# Fitting a nanobody loop to a hibiscus cystatin

An arginine, long and positively charged, stands out among the strands of this site on a cystatin domain-containing protein from Hibiscus syriacus. The binder is a nanobody. Every structure and verdict here comes from computation, and no binding has been tested experimentally.

Target: MAKAELTIIALSMLAMLFTAVNGQAAGGITAIDAKTSKEAEELGRFAVEEYNKKGNQLQFEQVVQAAQQDTNYFLRIEASDKGEKKTFNTVVQVQSGKKEMLSFT

Starting nanobody: QVQLQESGGGLVQAGGSLRLSCAASEHTSSTYSMGWFRQAPGKEREFVAAIRLSSGSTYYADSVKGRFTISRDNAKRTQYLQMSSLKPEDTAVYYCAADNFPVFSPNPGLIDYWGQGTQVTVSS

In silico complex, binder last:
């Protein structure tokens, strides 16, 4: 009982240290597990679709890293360009269910 | 587009010191962290140190903690890696790196820009 409680406290403290090491103390950017988040995948596909409307032909592969700050989602995306796998960074804003791609680089 | 140029590499005796510099071609608001990785012959590129530009917070691989110090001069767009108490196992090509993602990860596959590398050789 007491050992399990101490372990939980220690894991919580490690999570807080990880957040501080990434330069965001409690109030800013929250990491999202890109492998398991269906929302991150949906937003990644949306970003590729929006980018392609500008005359590009990327094929979405996966989201490899994701984070959220307020209504802004930061996604690192892997996509194929003419068969060559490349990585892109995008910011997608979601407000009241409406998605808007703010940047794609 | 950020271009990174390392300097300061060379040959040094074990126990010695060396300071690496990395200058960026432009200052960008999308870069969240700058750092150093290294690659020894026949090994994969590994994380050494990083500094978060907004806060100045620093991160180090366990193998270099207490011996290496990363710092940055924002006005010069230059970061530095001060290496002390050097060991032969520190011999590698050292790469400057820029990370444009807001959550830092020491995974080299998640780095947006690389320098061309500078050789550090530590002799016995």
């Amino acid at each position: 009982m007491a050992k399990a409680e101490l372990t939980i406290i220690a894991l919580s403290m490690l999570a807080m240290l990880f957040t501080a090491v990434n330069g965001q103390a409690a109030g800013g950017i929250t990491a999202i597990d890109a492998k398991t988040s269906k929302e991150a995948e949906e937003l990644g596909r949306f970003a590729v679709e929006e980018y392609n409307k500008k005359g590009n032909q990327l094929q979405f592969e996966q989201v490899v890293q994701a984070a959220q700050q307020d209504t802004n989602y930061f996604l690192r995306i892997e996509a194929s360009d003419k068969g060559e796998k490349k990585t892109f960074n995008t910011v997608v804003q979601v407000q009241s269910g409406k998605k808007e791609m703010l940047s794609f680089t | 587009q950020v271009q990174l140029q390392e300097s300061g590499g060379g040959l040094v005796q074990a126990g010695g010191s060396l300071r690496l510099s990395c200058a960026a071609s432009e200052h960008t608001s999308s870069t969240y962290s700058m750092g150093w990785f290294r690659q020894a012959p026949g090994k994969e590129r590994e994380f050494v140190a990083a500094i978060r530009l907004s806060s100045g917070s620093t991160y180090y691989a366990d193998s270099v903690k207490g011996r290496f110090t990363i710092s940055r001069d924002n006005a010069k767009r230059t970061q530095y890696l001060q290496m002390s108490s050097l060991k032969p196992e520190d011999t590698a090509v050292y790469y400057c790196a820029a990370d444009n993602f807001p959550v830092f990860s020491p995974n080299p596959g998640l780095i947006d820009y690389w320098g061309q590398g500078t050789q550090v050789t530590v002799s016995s």

Numbering runs sequentially along each chain, without an antibody scheme. Initially, the binder's CDR3 loop supplies most contacts: Asp99 and Asp112 form salt bridges with target Arg76, while Phe101 lies across the neighboring strands. Each variant edits the template, meaning the best nanobody so far.

## Variant 1

Problem: What follows from Arg52Tyr + Phe101Leu + Pro102Gly, spanning CDR2 and CDR3?

Solution: The variant is far inferior by the score, with no reliable placement. Arg52 only grazes the target, but Phe101 covers target Gln65 to Ala67 and Phe74 to Arg76, and Pro102 meets target Ile29 and Phe74. Smaller, more flexible replacements may loosen this fit.

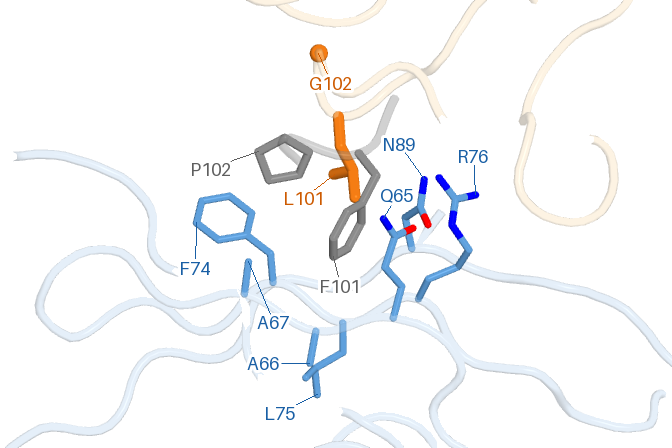
Phe101Leu + Pro102Gly near target Gln65, Phe74 and Arg76, with old side chains gray, new ones orange and target residues blue. Here and below, any dashes link polar atoms that lie close in one sampled model; the text counts only contacts that most of the models share.

## Variant 2

Problem: How does the more polar Tyr59Ser + Phe101Arg + Val103Thr fare?

Solution: It is much less likely to bind, by the model, and finds no convincing pose. In the template, Tyr59 of CDR2 hydrogen-bonds to target Gly23's backbone and Val103 rests on target Ala31. Arginine at 101 might repel target Arg76, although any of the edits could be responsible.

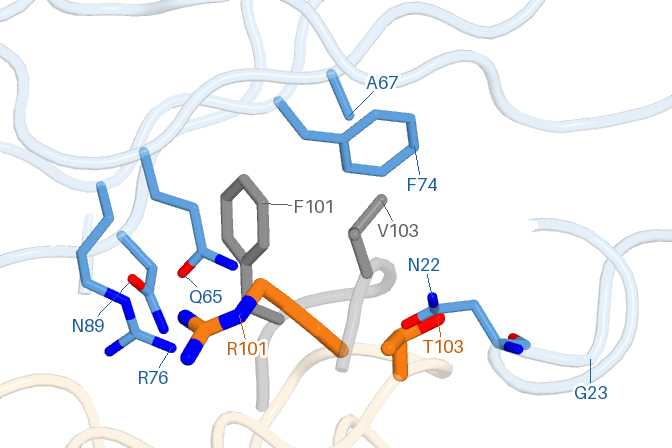
Phe101Arg + Val103Thr near target Gln65, Phe74 and Arg76.

## Variant 3

Problem: What about Tyr59Lys + Asp99Arg + Leu110Tyr, which adds positive charge?

Solution: The calculation strongly disfavors it and cannot place it securely. Reversing the charge at 99 plausibly turns attraction to target Arg76 into repulsion, but the other edits also replace contacting residues.

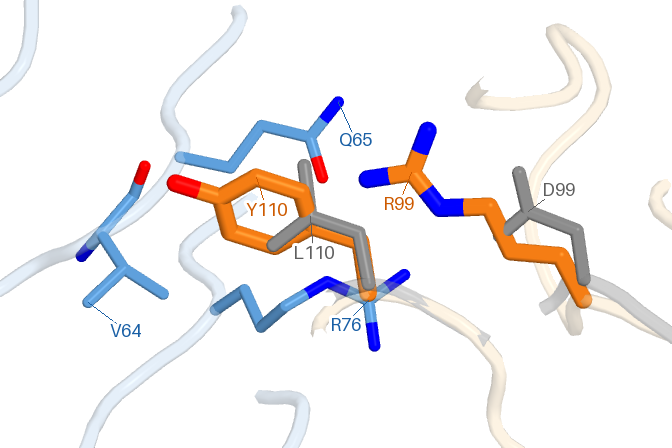
Leu110Tyr + Asp99Arg beside target Val64, Gln65 and Arg76.

## Variant 4

Problem: Where does Ser105Asp + Leu110Tyr + Ile111Met, all within CDR3, leave the design?

Solution: It is superior by the score and becomes the template. Tyr110 keeps leucine's contact with target Gln65 and backbone hydrogen bond to Arg76, and adds packing against Val64 and Arg76. Binder Asp105 only brushes the target, Met111 makes no lasting contact, and Phe101 leaves target Ala67. The broader ring may help, but its effect is not isolated.

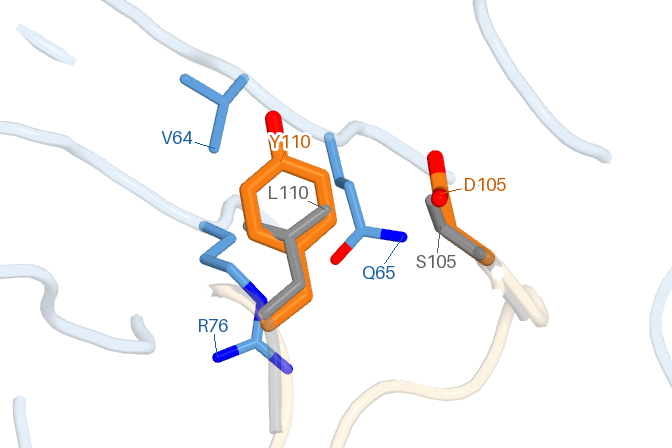
Leu110Tyr + Ser105Asp beside target Val64, Gln65 and Arg76.

## Variant 5

Problem: What does the more hydrophobic Thr31Ile + Val103Leu + Gly109Ala do?

Solution: It is about level by the score, so the template stays. Leu103 adds target Ala67 to its Ala31 contact but loses the backbone hydrogen bond to Gln65. Ala109 skims target Thr87, while Ile31 in CDR1 stays clear. Asp99 loses its salt bridge, so gains and losses may cancel.

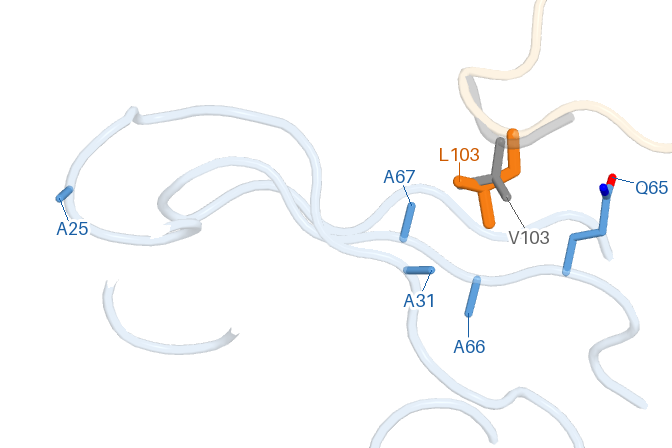
Val103Leu near target Ala31, Gln65 and Ala67.

## Variant 6

Problem: What happens when Asp112Thr alone removes a CDR3 charge?

Solution: The variant is less likely to bind, by the model. Position 112 gives up its salt bridge to target Arg76 and hydrogen bond to Asn89, and Val103 and Tyr110 lose contacts too. Binder Asn100 gains hydrogen bonds to target Asn89 and Thr105, and Phe101 reaches Asn89, apparently without compensating.

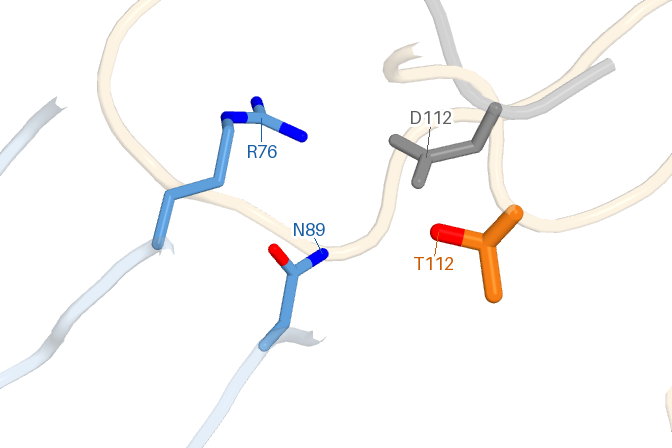
Asp112Thr beside target Arg76 and Asn89.

## Variant 7

Problem: How does Asp105Ser + Asn107Asp + Tyr110Leu, restoring two original residues, compare?

Solution: The calculation has no clear preference, and the template stands. In a shifted pose, Leu110 meets target Val64, Gln65 and Arg76 just as tyrosine does, and Phe101 regains target Ala67. Positions 105 and 107 make little or no contact. A ring at 110 thus seems dispensable here.

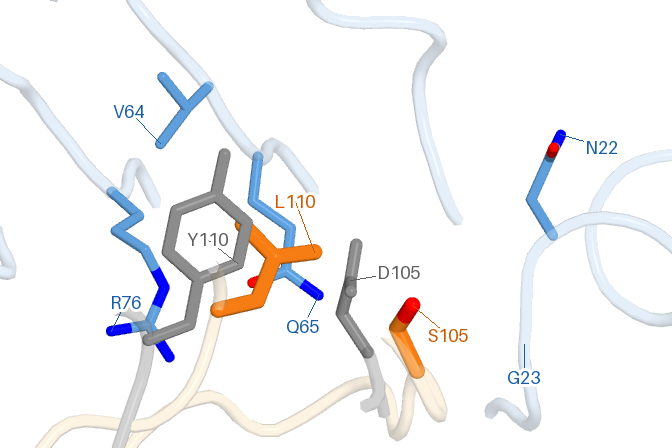
Tyr110Leu + Asp105Ser near target Val64, Gln65 and Arg76.

## Variant 8

Problem: What comes of Ser55Leu + Phe101Met + Asp105Ser?

Solution: The result is far inferior by the score and lacks a dependable pose. Binder positions 55, in CDR2, and 105 contribute little contact in the template, so suspicion falls on 101. Flexible methionine may be a poor substitute for a flat ring against the strands.

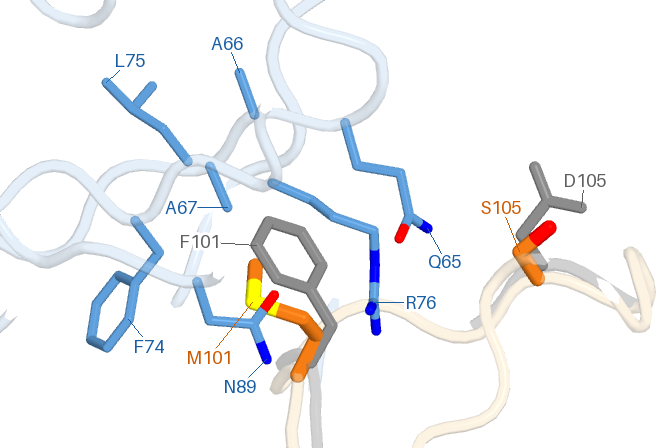
Phe101Met + Asp105Ser near target Gln65, Phe74 and Arg76.

## Variant 9

Problem: And Ser55Asn + Ser57Arg + Tyr110Glu?

Solution: This one is much less likely to bind, by the model, with no trustworthy placement. Neither CDR2 serine has a steady contact to lose. Glutamate could in principle pair with target Arg76, but probably sacrifices tyrosine's packing against Val64 and Gln65.

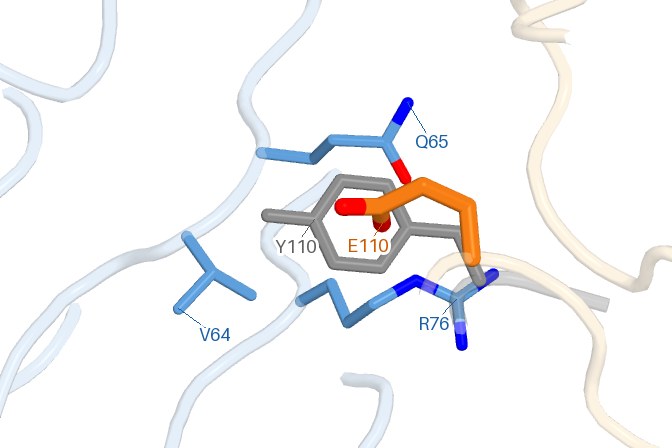
Tyr110Glu beside target Val64, Gln65 and Arg76.

## Variant 10

Problem: What if earlier edits are recombined as Val103Leu + Gly109Ala + Asp112Thr?

Solution: The calculation favors this variant, making it the template. The pose shifts, with Leu103 against target Ala31, Gln65 and Ala67, and Ala109 grazing Thr87. Thr112 lacks the salt bridge but hydrogen-bonds to target Asn89. Asn100 bonds to target Asn89 and Thr105, and Phe101 reaches Asn89, though Tyr110 leaves Gln65. Since Asp112Thr alone is disfavored, its value appears to depend on the accompanying edits.

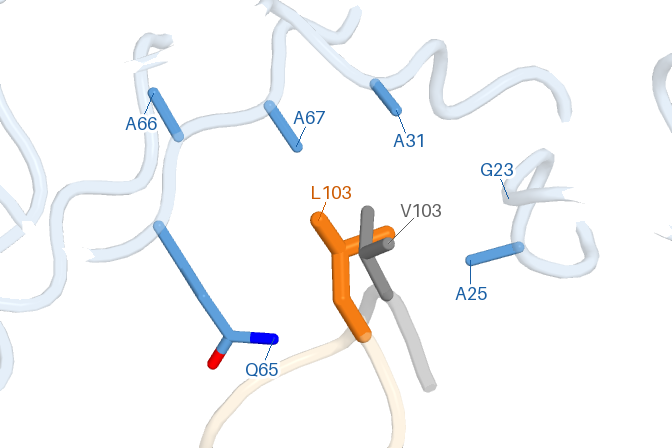
Val103Leu among target Ala31, Gln65 and Ala67.

## Variant 11

Problem: How does this template respond to Asn100Gly + Asn107Asp + Tyr110Leu?

Solution: The variant is far inferior by the score. The binder moves, Gly100 lacks the hydrogen bonds to target Asn89 and Thr105, and Leu110 retains Arg76 but loses Val64 and Thr87. Phe101 and Leu103 also shed contacts. The latter two edits are tolerated in variant 7, which points toward Asn100Gly, although that template differs.

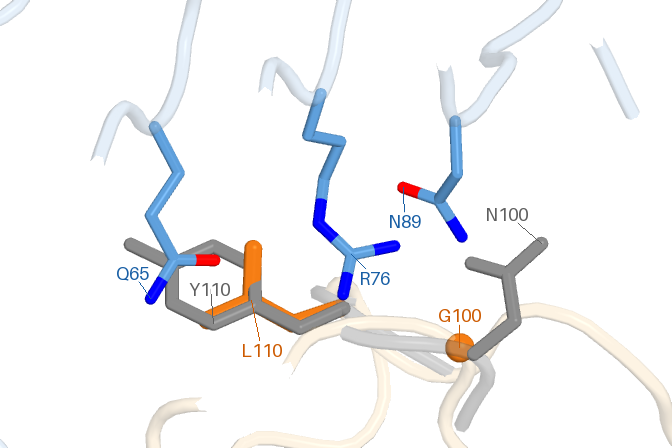
Tyr110Leu + Asn100Gly near target Gln65, Arg76 and Asn89.

## Variant 12

Problem: What does Asn107Lys, a single added charge in CDR3, achieve?

Solution: The variant is more likely to bind, by the model, and becomes the template. Neither asparagine nor lysine steadily touches the target, so the contacts do not explain the gain.

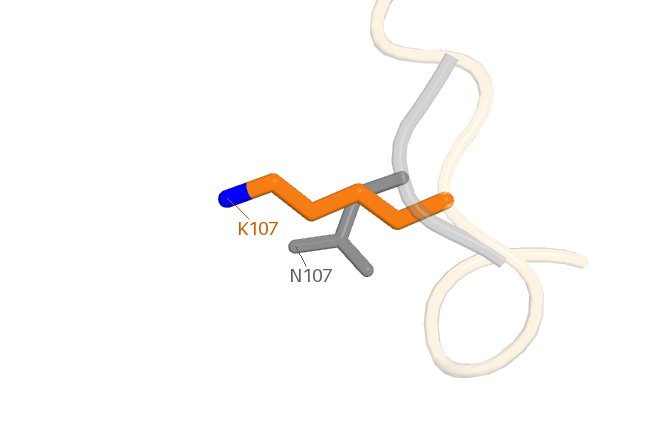
Asn107Lys, with no target residue close enough to draw.

## Variant 13

Problem: How does the larger ring of Phe101Trp fare?

Solution: It is strongly disfavored by the calculation, and no credible pose emerges. Phenylalanine fits among target Gln65, Phe74, Leu75, Arg76 and Asn89. This lone edit suggests that aromatic character is not enough and that tryptophan is too bulky.

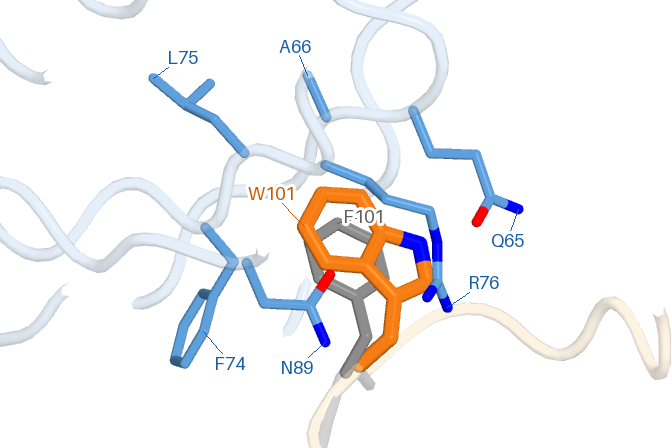
Phe101Trp near target Gln65, Phe74, Arg76 and Asn89.

## Variant 14

Problem: What results from Asn100Gly + Leu103Asp + Tyr110Leu?

Solution: The design is much less likely to bind, by the model, and its position is unresolved. The edits remove the side chain bonding to target Asn89 and Thr105, put charge where leucine meets target Ala31 and Ala67, and shrink position 110. Their separate costs are unknown.

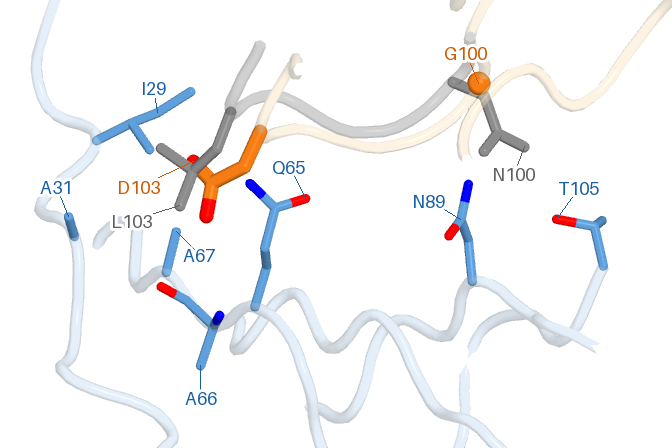
Leu103Asp + Asn100Gly near target Ala31, Ala67, Asn89 and Thr105.

## Variant 15

Problem: What happens with Tyr32Trp + Leu103Tyr + Tyr110Asn, spanning CDR1 and CDR3?

Solution: The variant is far inferior by the score. In an altered pose, Trp32 presses on target Ile29 and Phe74, which tyrosine only brushes. However, Tyr103 keeps only target Gln65, and Asn110 only Arg76. The added CDR1 packing apparently cannot repay the CDR3 losses.

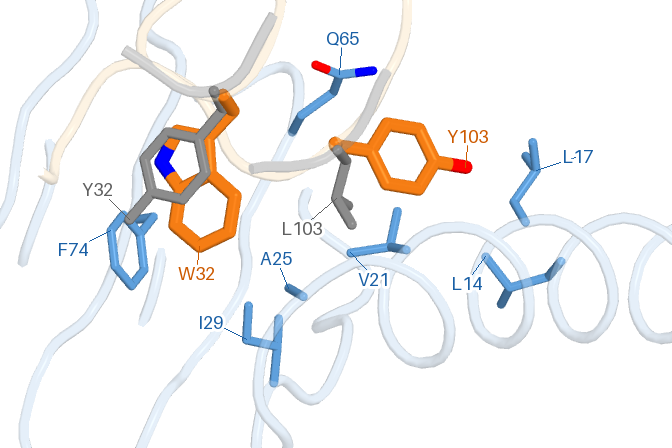
Leu103Tyr + Tyr32Trp near target Ile29, Gln65 and Phe74.

## Variant 16

Problem: What does Asp99Trp, trading an acid for a ring, do?

Solution: The calculation heavily disfavors it and yields no reliable pose. The template's Asp99 forms a salt bridge with target Arg76 and a hydrogen bond to Asn89. Tryptophan cannot supply that charge and may crowd the site.

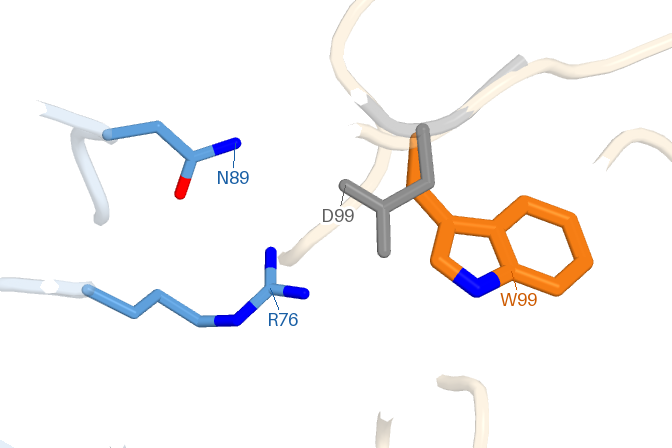
Asp99Trp beside target Arg76 and Asn89.

## Variant 17

Problem: How does Leu103Asp fare by itself?

Solution: It is far less likely to bind, by the model. The pose changes, and aspartate only skims target Gln65 and Arg76, abandoning Ala31 and Ala67. Phe101 gains target Ala66, but a charge seems ill suited to the patch that leucine covers.

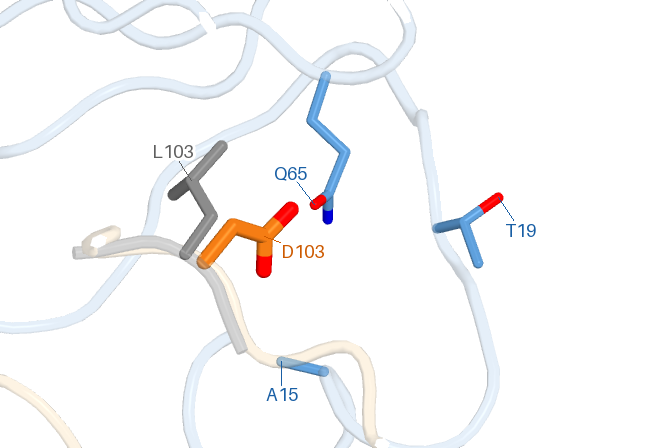
Leu103Asp with target Ala15, Thr19 and Gln65.

## What this target wants

The best design is variant 12, carrying Val103Leu + Ser105Asp + Asn107Lys + Gly109Ala + Leu110Tyr + Ile111Met + Asp112Thr. It is far superior to the start by the score, though its predicted interface is only moderately confident.

Final nanobody: QVQLQESGGGLVQAGGSLRLSCAASEHTSSTYSMGWFRQAPGKEREFVAAIRLSSGSTYYADSVKGRFTISRDNAKRTQYLQMSSLKPEDTAVYYCAADNFPLFDPKPAYMTYWGQGTQVTVSS

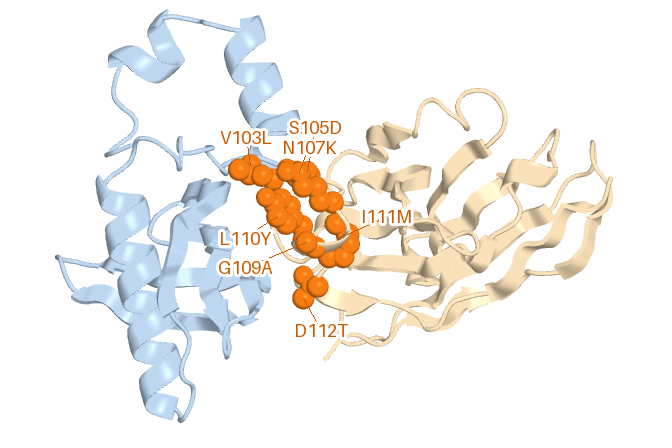
The final complex, with the target pale blue, the binder pale orange and the changed side chains as orange spheres.

The predictions favor a CDR3 that combines fitted hydrophobic packing with polar contacts. Binder Phe101 sits centrally on the strands, with Pro102 against target Ile29 and Phe74. Position 103 suits an aliphatic side chain, here leucine, over target Ala31 and Ala67. Position 110 suits tyrosine, or in some settings leucine, along target Val64 and Arg76.

On the polar side, the predictions favor an acid at 99 facing target Arg76, and asparagine at 100 bonding to target Asn89 and Thr105. Thr112 also bonds to Asn89, but is favored only together with Leu103 and Ala109. Lys107 helps for reasons the contacts leave open.

The clearest things to avoid are tryptophan at 99 or 101 and aspartate at 103, each disfavored on its own. Other replacements of Phe101, glycine at 100 and glutamate or asparagine at 110 also look unpromising, though they appear only alongside other edits.